# Side-chain substitutions in a minibinder against Endonuclease VII

The target is Endonuclease VII from unclassified Kyanoviridae, or possibly one domain of it: MRVCNKCGETKEFKSFSPKGKRVDGSRKYSSHCKPCQAKVKKERYSPERKREKDLKSKYGITLNEYDDMLTRQNYKCAICGTDDTTFSNGKRFHVDHCHTTGKVRGLLCGKCNVALGHIGDNIDTLSRMINYLNDNHTDPLQTSGNY

The starting design is a helical minibinder of 63 residues: SKRRRLSMLEYHFERAKRVEDRDRRRRMLEVLGRNAIELEAYPRLRRRAARFAREVAEALAAQ

Predicted starting complex, target first:
Amino acid sequence: MRVCNKCGETKEFKSFSPKGKRVDGSRKYSSHCKPCQAKVKKERYSPERKREKDLKSKYGITLNEYDDMLTRQNYKCAICGTDDTTFSNGKRFHVDHCHTTGKVRGLLCGKCNVALGHIGDNIDTLSRMINYLNDNHTDPLQTSGNY
Amino acid sequence: SKRRRLSMLEYHFERAKRVEDRDRRRRMLEVLGRNAIELEAYPRLRRRAARFAREVAEALAAQ
């Protein structure tokens, strides 16, 4: 039996988280019971903390670094310059990173993010796409029709 | 939509006001202010964008 330092209730050791062993070989337990640990976690909840945790786990950047990129990009997509986030579920620009180095490159709209993802960072493919468009460009004034 | 852009800028303004580094906060507020002024060109957003631009300008002046 152990007393929880948060709620003051006496509970079985299974209600506490194990924390290793003492010098004498007896098992250590957390000072708060599991229900109180969950309550403290809920009371500390912040949308900004959750956002930063997600950014760090996925991309290794902080919320401040994300905001700095937005400021440098004038709150626009780094590729096409659109200020529209509708394609991105209307919320945020996507974080883009190099698949080889893992480093974040910038913030993209949904369309640019998906397009770049399909190309897989292949510059040769991009060059071929540019050549294809140049070779097959149809200018309305240069079409086969007389309009 | 431009309405969503204004909401995004307003969200980031609230974040910018809490930035402790004075130079970083100033840079963020300056970019937000320029973008707020551009949104005044949209008739349905003009009043809200003008109010937001004033709030940003006041925060810049208060630094």
């Amino acid at each position: 039996m152990r007393v929880c330092n948060k709620c003051g209730e006496t509970k079985e050791f299974k209600s506490f988280s194990p924390k290793g062993k003492r010098v004498d070989g007896s098992r250590k337990y957390s000072s708060h019971c599991k229900p109180c640990q969950a309550k403290v976690k809920k009371e500390r909840y912040s949308p900004e903390r959750k956002r930063e945790k997600d950014l760090k786990s996925k991309y290794g950047i902080t919320l401040n670094e994300y905001d700095d990129m937005l400021t440098r990009q004038n709150y626009k997509c780094a590729i096409c310059g659109t200020d529209d986030t509708t394609f991105s579920n209307g919320k945020r620009f996507h974080v883009d990173h190099c698949h080889t180095t893992g480093k974040v490159r910038g913030l993209l709209c949904g369309k640019c993010n998906v397009a770049l993802g399909h190309i897989g960072d292949n510059i040769d493919t991009l060059s071929r796409m540019i050549n294809y468009l140049n070779d097959n460009h149809t200018d309305p004034l240069q079409t086969s029709g007389n309009y | 939509s431009k309405r969503r852009r204004l909401s995004m800028l307003e969200y980031h303004f609230e974040r910018a006001k809490r930035v402790e580094d004075r130079d970083r906060r100033r840079r963020m507020l300056e970019v937000l202010g320029r973008n707020a002024i551009e949104l005044e060109a949209y008739p349905r957003l003009r009043r809200r964008a003008a109010r937001f631009a004033r709030e940003v300008a006041e925060a810049l002046a208060a630094q």

The site combines a helical, largely acidic surface of the target (Glu48, Leu63, Asn64, Asp67, Asp68, Leu70 and Thr71) with loop residues that include Asn74, Tyr75, Asp83, Thr86 and Phe93. The binder faces it with helices 1 and 2.

All structures and outcomes here are computed rather than measured, and real binding may differ. Each mutant is compared with the template, meaning the best design up to that point.

## 1. Arginine 24 to glutamate

Changing binder arginine 24 to glutamate leaves predicted affinity about the same, and the template is retained. On helix 2, Arg24 hydrogen-bonds to target Asn64 and forms a salt bridge with Asp68, whereas glutamate puts a like charge beside that aspartate. New bonds may compensate: binder Arg27 pairs with target Asp68, and binder His12 with target Asp67.

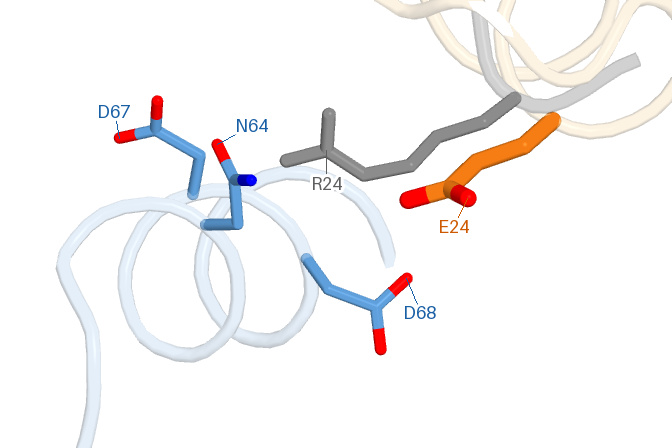
Arginine 24 to glutamate, with the old side chain gray, the new one orange, and target Asn64, Asp67 and Asp68 blue. Throughout, dashed lines are the polar contacts of just the one model drawn; some don't hold up in repeat predictions, and the text doesn't count them.

## 2. Histidine 12 to valine and methionine 28 to arginine

Together, histidine 12 to valine and methionine 28 to arginine are predicted to diminish binding greatly. In the template, His12 rests against target Leu70 and Tyr75, while Met28 grazes target Asp67 and Thr71. The mutant cannot be placed reliably, and this result alone implicates neither substitution individually.

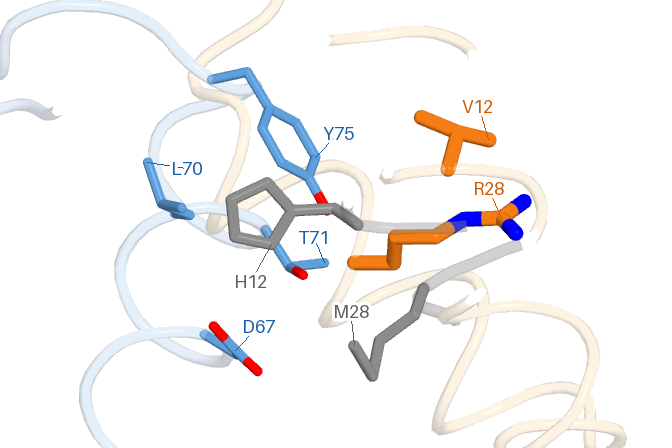
Histidine 12 to valine and methionine 28 to arginine, overlaid on the template beside target Asp67, Leu70, Thr71 and Tyr75.

## 3. Leucine 9 to alanine and arginine 15 to valine

With leucine 9 to alanine and arginine 15 to valine, predicted affinity is far lower. On helix 1, Leu9 contacts target Tyr75, and Arg15 bridges target Glu48 and Asp67 while lying against Leu63. No dependable complex emerges, but lost hydrophobic surface and lost charge are both plausible causes.

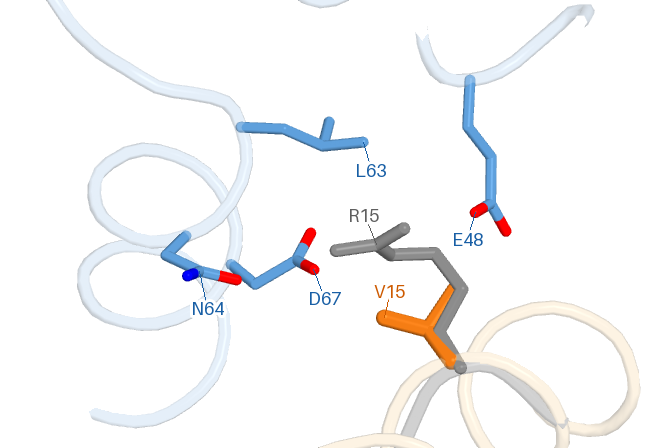
Arginine 15 to valine, overlaid on the template near target Glu48, Leu63, Asn64 and Asp67.

## 4. Valine 31 to leucine

Valine 31 to leucine is expected to give a much weaker binder. Either side chain on helix 2 meets target Thr71, Asn74 and Tyr75, although binder Arg24 loses its close packing with target Asp68. The contacts do not explain so large an effect; leucine may simply fit the space poorly.

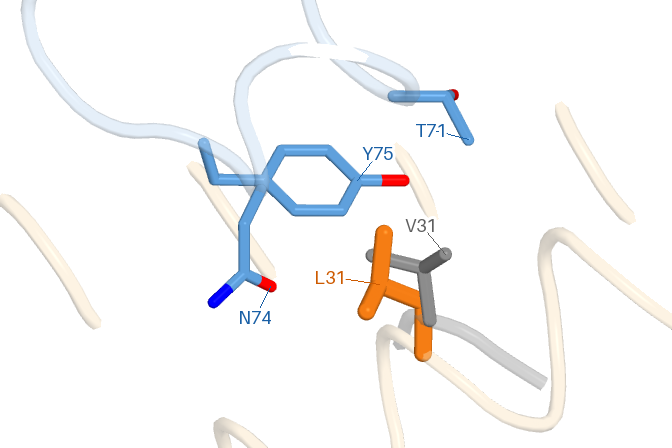
Valine 31 to leucine, with target Thr71, Asn74 and Tyr75.

## 5. Leucine 9 to valine and tyrosine 11 to leucine

Predicted affinity decreases when leucine 9 to valine accompanies tyrosine 11 to leucine. Val9 still reaches target Tyr75, while Leu11 gives up a marginal contact with target Glu48. Elsewhere, binder Arg5 loses its hydrogen bonds to the target backbone and binder Arg15 its salt bridge to Glu48, losses that may outweigh some new packing along helix 1.

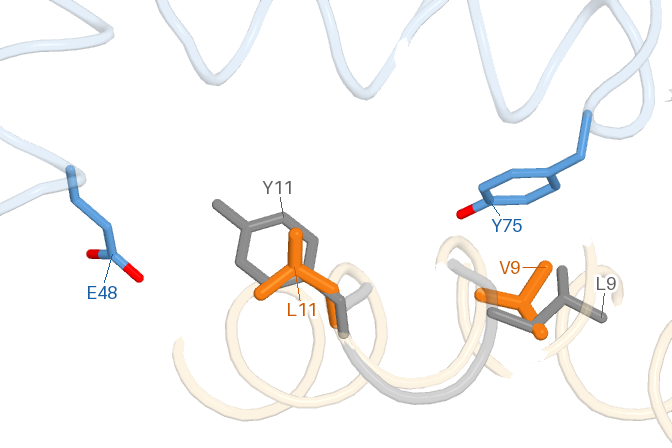
Leucine 9 to valine and tyrosine 11 to leucine, with target Glu48 and Tyr75.

## 6. Histidine 12 to valine

On its own, histidine 12 to valine is predicted to boost binding, and this mutant becomes the template. Val12 keeps the contact with target Tyr75 and exchanges Leu70 for Asp67. Binder Arg4 and Arg15 now lean on target Thr86 and Glu48, respectively, while helix 2 loosens at target Asn64 and Asn74. The compact side chain may let helix 1 seat better. By comparison, the loss in mutant 2 traces to adding Arg28 in that background.

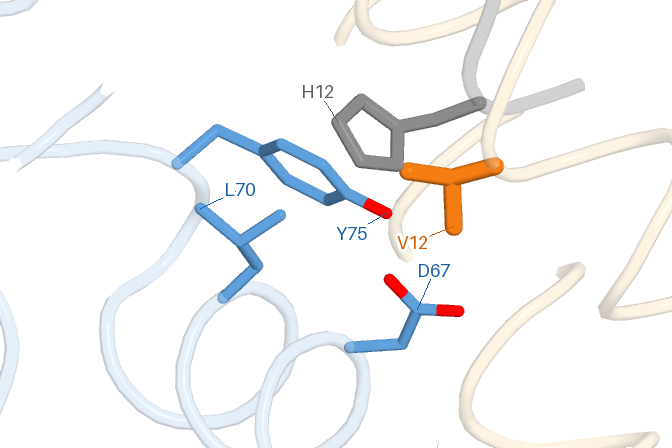
Histidine 12 to valine, with target Asp67, Leu70 and Tyr75.

## 7. Arginine 15 to lysine

With arginine 15 to lysine, predicted affinity decreases sharply. Binder Arg15 pairs with target Glu48 and Asp67, but the lysine mutant has no well-defined placement. Positive charge alone appears insufficient, perhaps because an amine cannot span the acids as a broad guanidinium group does.

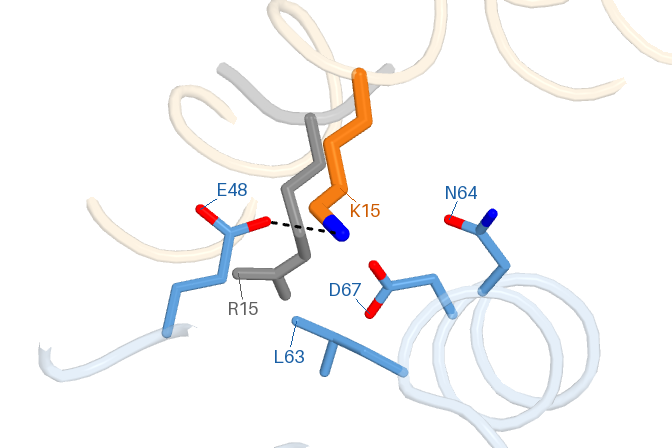
Arginine 15 to lysine, with target Glu48, Leu63, Asn64 and Asp67.

## 8. Arginine 15 to histidine

Arginine 15 to histidine also yields a far lower predicted affinity, leaving the bound arrangement uncertain. Histidine is shorter and mostly neutral, so it probably cannot reproduce the salt bridges to target Glu48 and Asp67.

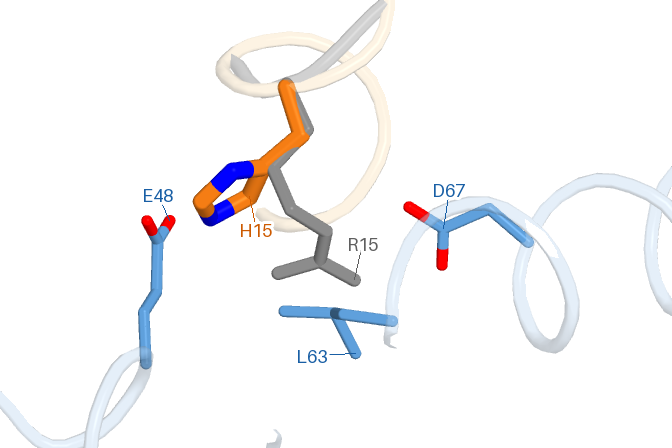
Arginine 15 to histidine, overlaid on the template near target Glu48, Leu63 and Asp67.

## 9. Arginine 22 to proline

Predicted affinity is essentially unchanged by arginine 22 to proline, which is not carried forward. Neither residue at this helix 2 position maintains contact with the target, consistent with the neutral result.

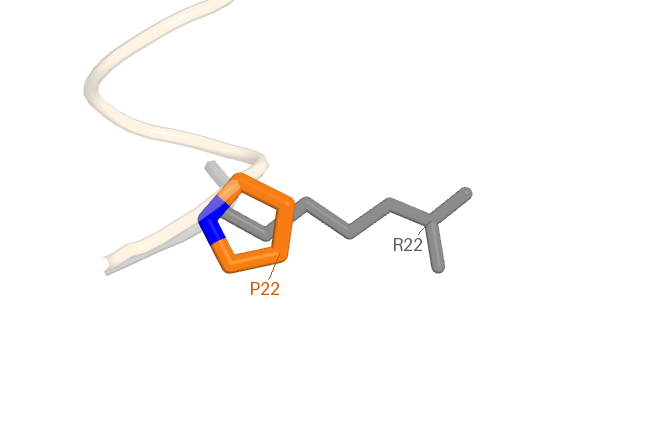
Arginine 22 to proline, with no target residue near enough to be drawn.

## 10. Arginine 5 to phenylalanine and phenylalanine 52 to leucine

The mutant combining arginine 5 to phenylalanine with phenylalanine 52 to leucine is expected to be a weaker binder. Phe5 still lies against target Tyr75 and Asp83, but its ring cannot supply arginine's salt bridge to Asp83 or hydrogen bonds to the Asn74 and Tyr75 backbone. Binder Met8 also leaves Tyr75. Position 52, on helix 3, has no lasting target contact, making position 5 the likelier, though unisolated, cause.

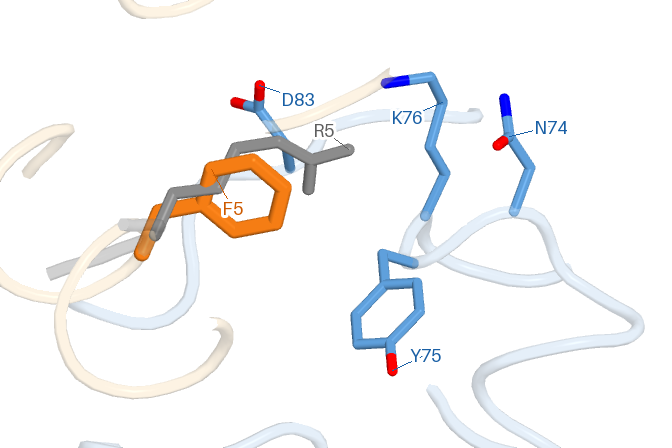
Arginine 5 to phenylalanine, with target Asn74, Tyr75, Lys76 and Asp83.

## 11. Arginine 4 to proline

With arginine 4 to proline, predicted affinity increases, and the substitution joins the template. Arg4 rests on target Thr86, whereas Pro4 only brushes target Thr85 and Gly90, so the contacts do not account for the gain. Proline is often tolerated in a helix's first turn and may stiffen the start of helix 1.

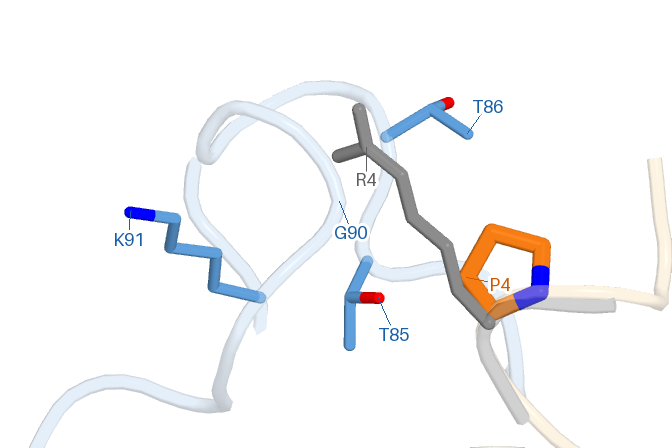
Arginine 4 to proline, with target Thr85, Thr86, Gly90 and Lys91.

## 12. Arginine 24 to histidine and methionine 28 to arginine

Pairing arginine 24 to histidine with methionine 28 to arginine gives a higher predicted affinity, and both are carried forward. His24 withdraws from the interface. Arg28, a helical turn along, takes over the hydrogen bonds to target Asn64 and the salt bridge to Asp68, and fits against Asp67, Asp68 and Thr71, which methionine only skimmed.

The contrast with mutant 2 suggests that arginines at binder positions 24 and 28 compete for the same partners or repel each other. This remains an inference, since the two mutants also differ at position 4.

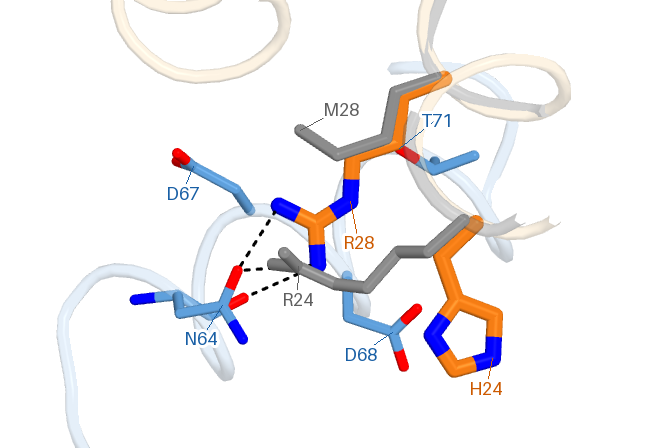
Arginine 24 to histidine and methionine 28 to arginine, with target Asn64, Asp67, Asp68 and Thr71.

## 13. Arginine 15 to tyrosine

Arginine 15 to tyrosine is predicted to diminish binding severely. In this template, Arg15 lies along target Glu48 and Leu63 and pairs with Asp67. The mutant finds no convincing position, probably because a rigid, neutral ring is a poor partner for these acids.

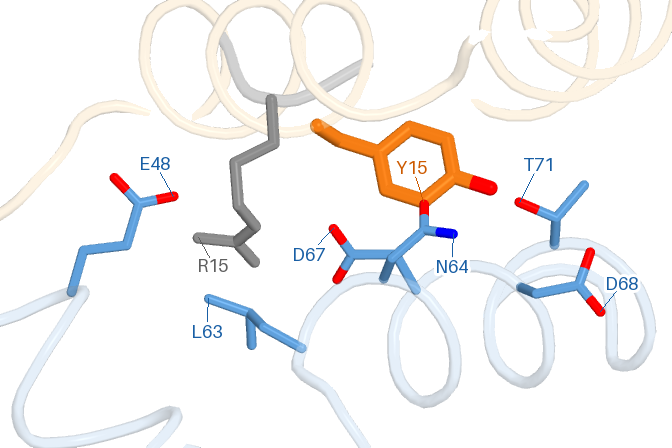
Arginine 15 to tyrosine, overlaid on the template near target Glu48, Leu63, Asp67 and their neighbours.

## 14. Arginine 5 to phenylalanine and asparagine 35 to valine

Predicted affinity is much lower with arginine 5 to phenylalanine and asparagine 35 to valine. The complex is too uncertain to inspect, but valine's side chain cannot replace the hydrogen bond from binder Asn35 to target Asn74. Removing Arg5 as well plausibly strips this target loop of its polar partners, although the two effects cannot be separated.

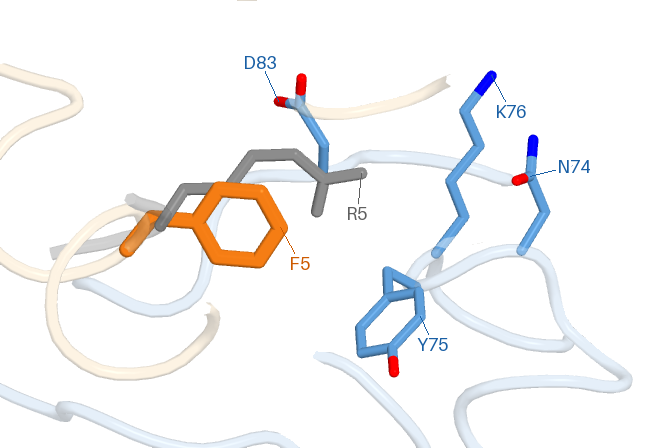
Arginine 5 to phenylalanine, overlaid on the template near target Asn74, Tyr75, Lys76 and Asp83.

## 15. Methionine 8 to tryptophan and arginine 27 to threonine

Methionine 8 to tryptophan, made with arginine 27 to threonine, is expected to produce a weaker binder. Met8 contacts target Phe93; Trp8 additionally reaches target Leu70, Tyr75, Thr85, Lys91 and Arg92, and hydrogen-bonds to the Lys91 backbone. Binder Val12, however, parts from target Asp67. Binder position 27 grazes target Thr71 either way, but loses a positive charge near an acidic surface. Either the added bulk or the lost charge could offset the wider contact.

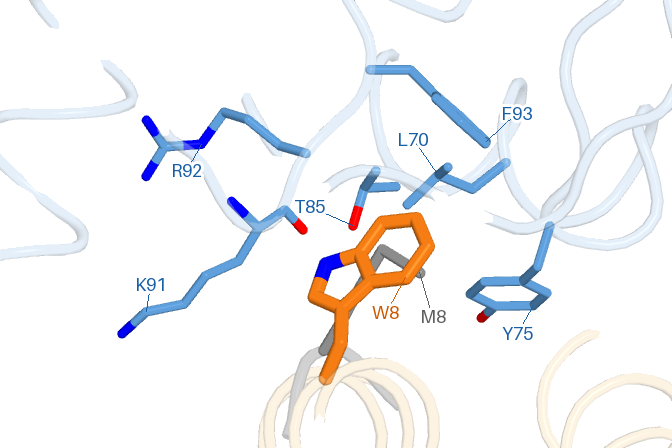
Methionine 8 to tryptophan, with target Leu70, Tyr75, Thr85, Lys91, Arg92 and Phe93.

## 16. Valine 12 to leucine

On changing valine 12 to leucine, predicted affinity decreases. Like the original histidine, Leu12 touches target Leu70 and Tyr75 and misses Asp67. Binder Met8 loses target Phe93, and binder Arg28 shifts its salt bridge from target Asp68 to Asp67. Although binder Arg15 regains its bridge to target Glu48, the larger residue seems to disturb the surrounding fit.

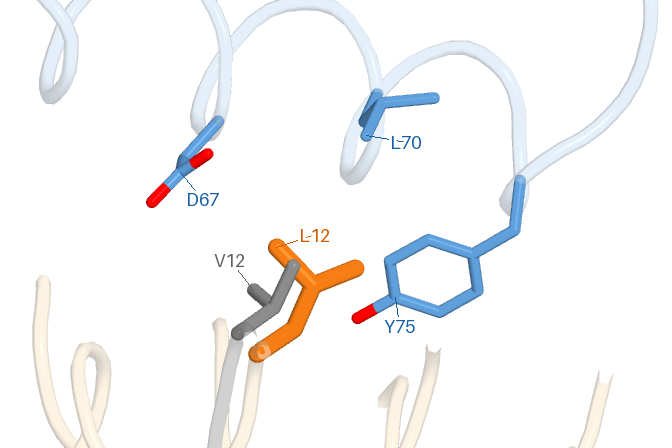
Valine 12 to leucine, with target Asp67, Leu70 and Tyr75.

## 17. Lysine 2 to glutamine and arginine 28 to leucine

Lysine 2 to glutamine together with arginine 28 to leucine is predicted to diminish binding greatly. The template's Lys2 pairs with target Asp83, and its Arg28 with target Asp68 and Asn64. No reliable complex is obtained, and the loss of either positive charge, or both, may be responsible.

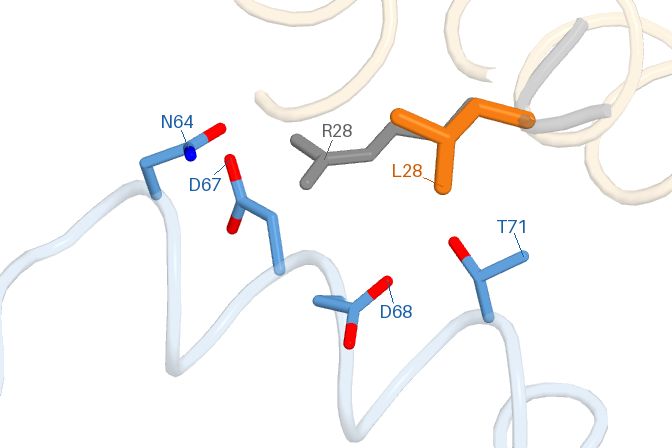
Arginine 28 to leucine, overlaid on the template near target Asn64, Asp67, Asp68 and Thr71.

## The resulting design and the preferences of the site

The best design is mutant 12, which is expected to be a far stronger binder than the start. It carries arginine 4 to proline, histidine 12 to valine, arginine 24 to histidine and methionine 28 to arginine.

Its sequence is: SKRPRLSMLEYVFERAKRVEDRDHRRRRLEVLGRNAIELEAYPRLRRRAARFAREVAEALAAQ

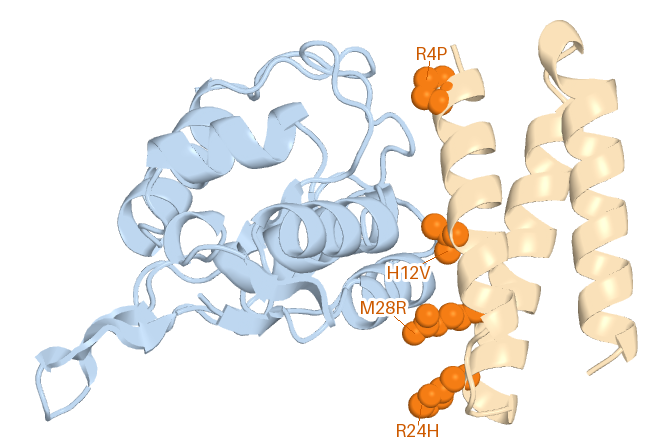
The final complex, with the target pale blue, the binder pale orange and the side chains that differ from the start as orange spheres.

The predictions favor a closely fitted hydrophobic patch around target Tyr75, formed by binder Leu9, Val12, Val31 and Leu32, with Met8 against target Phe93. Size matters here: valine is preferred to leucine at both 12 and 31.

Around this patch, they favor basic and hydrogen-bonding side chains. Binder Lys2 and Arg5 face target Asp83, Arg15 faces target Asp67, Arg18 faces target Glu48, and Asn35 meets target Asn74. The clearest requirement is arginine at 15, where lysine, histidine and tyrosine each sharply lower predicted affinity. Target Asn64 and Asp68 are best served by binder Arg28 alongside His24, and proline is favored at binder position 4.

The predictions argue against arginines at both 24 and 28, and against enlarging the central valines. On the less direct evidence of paired substitutions, they also disfavor tryptophan at binder position 8 and nonpolar residues at 5, 28 and 35.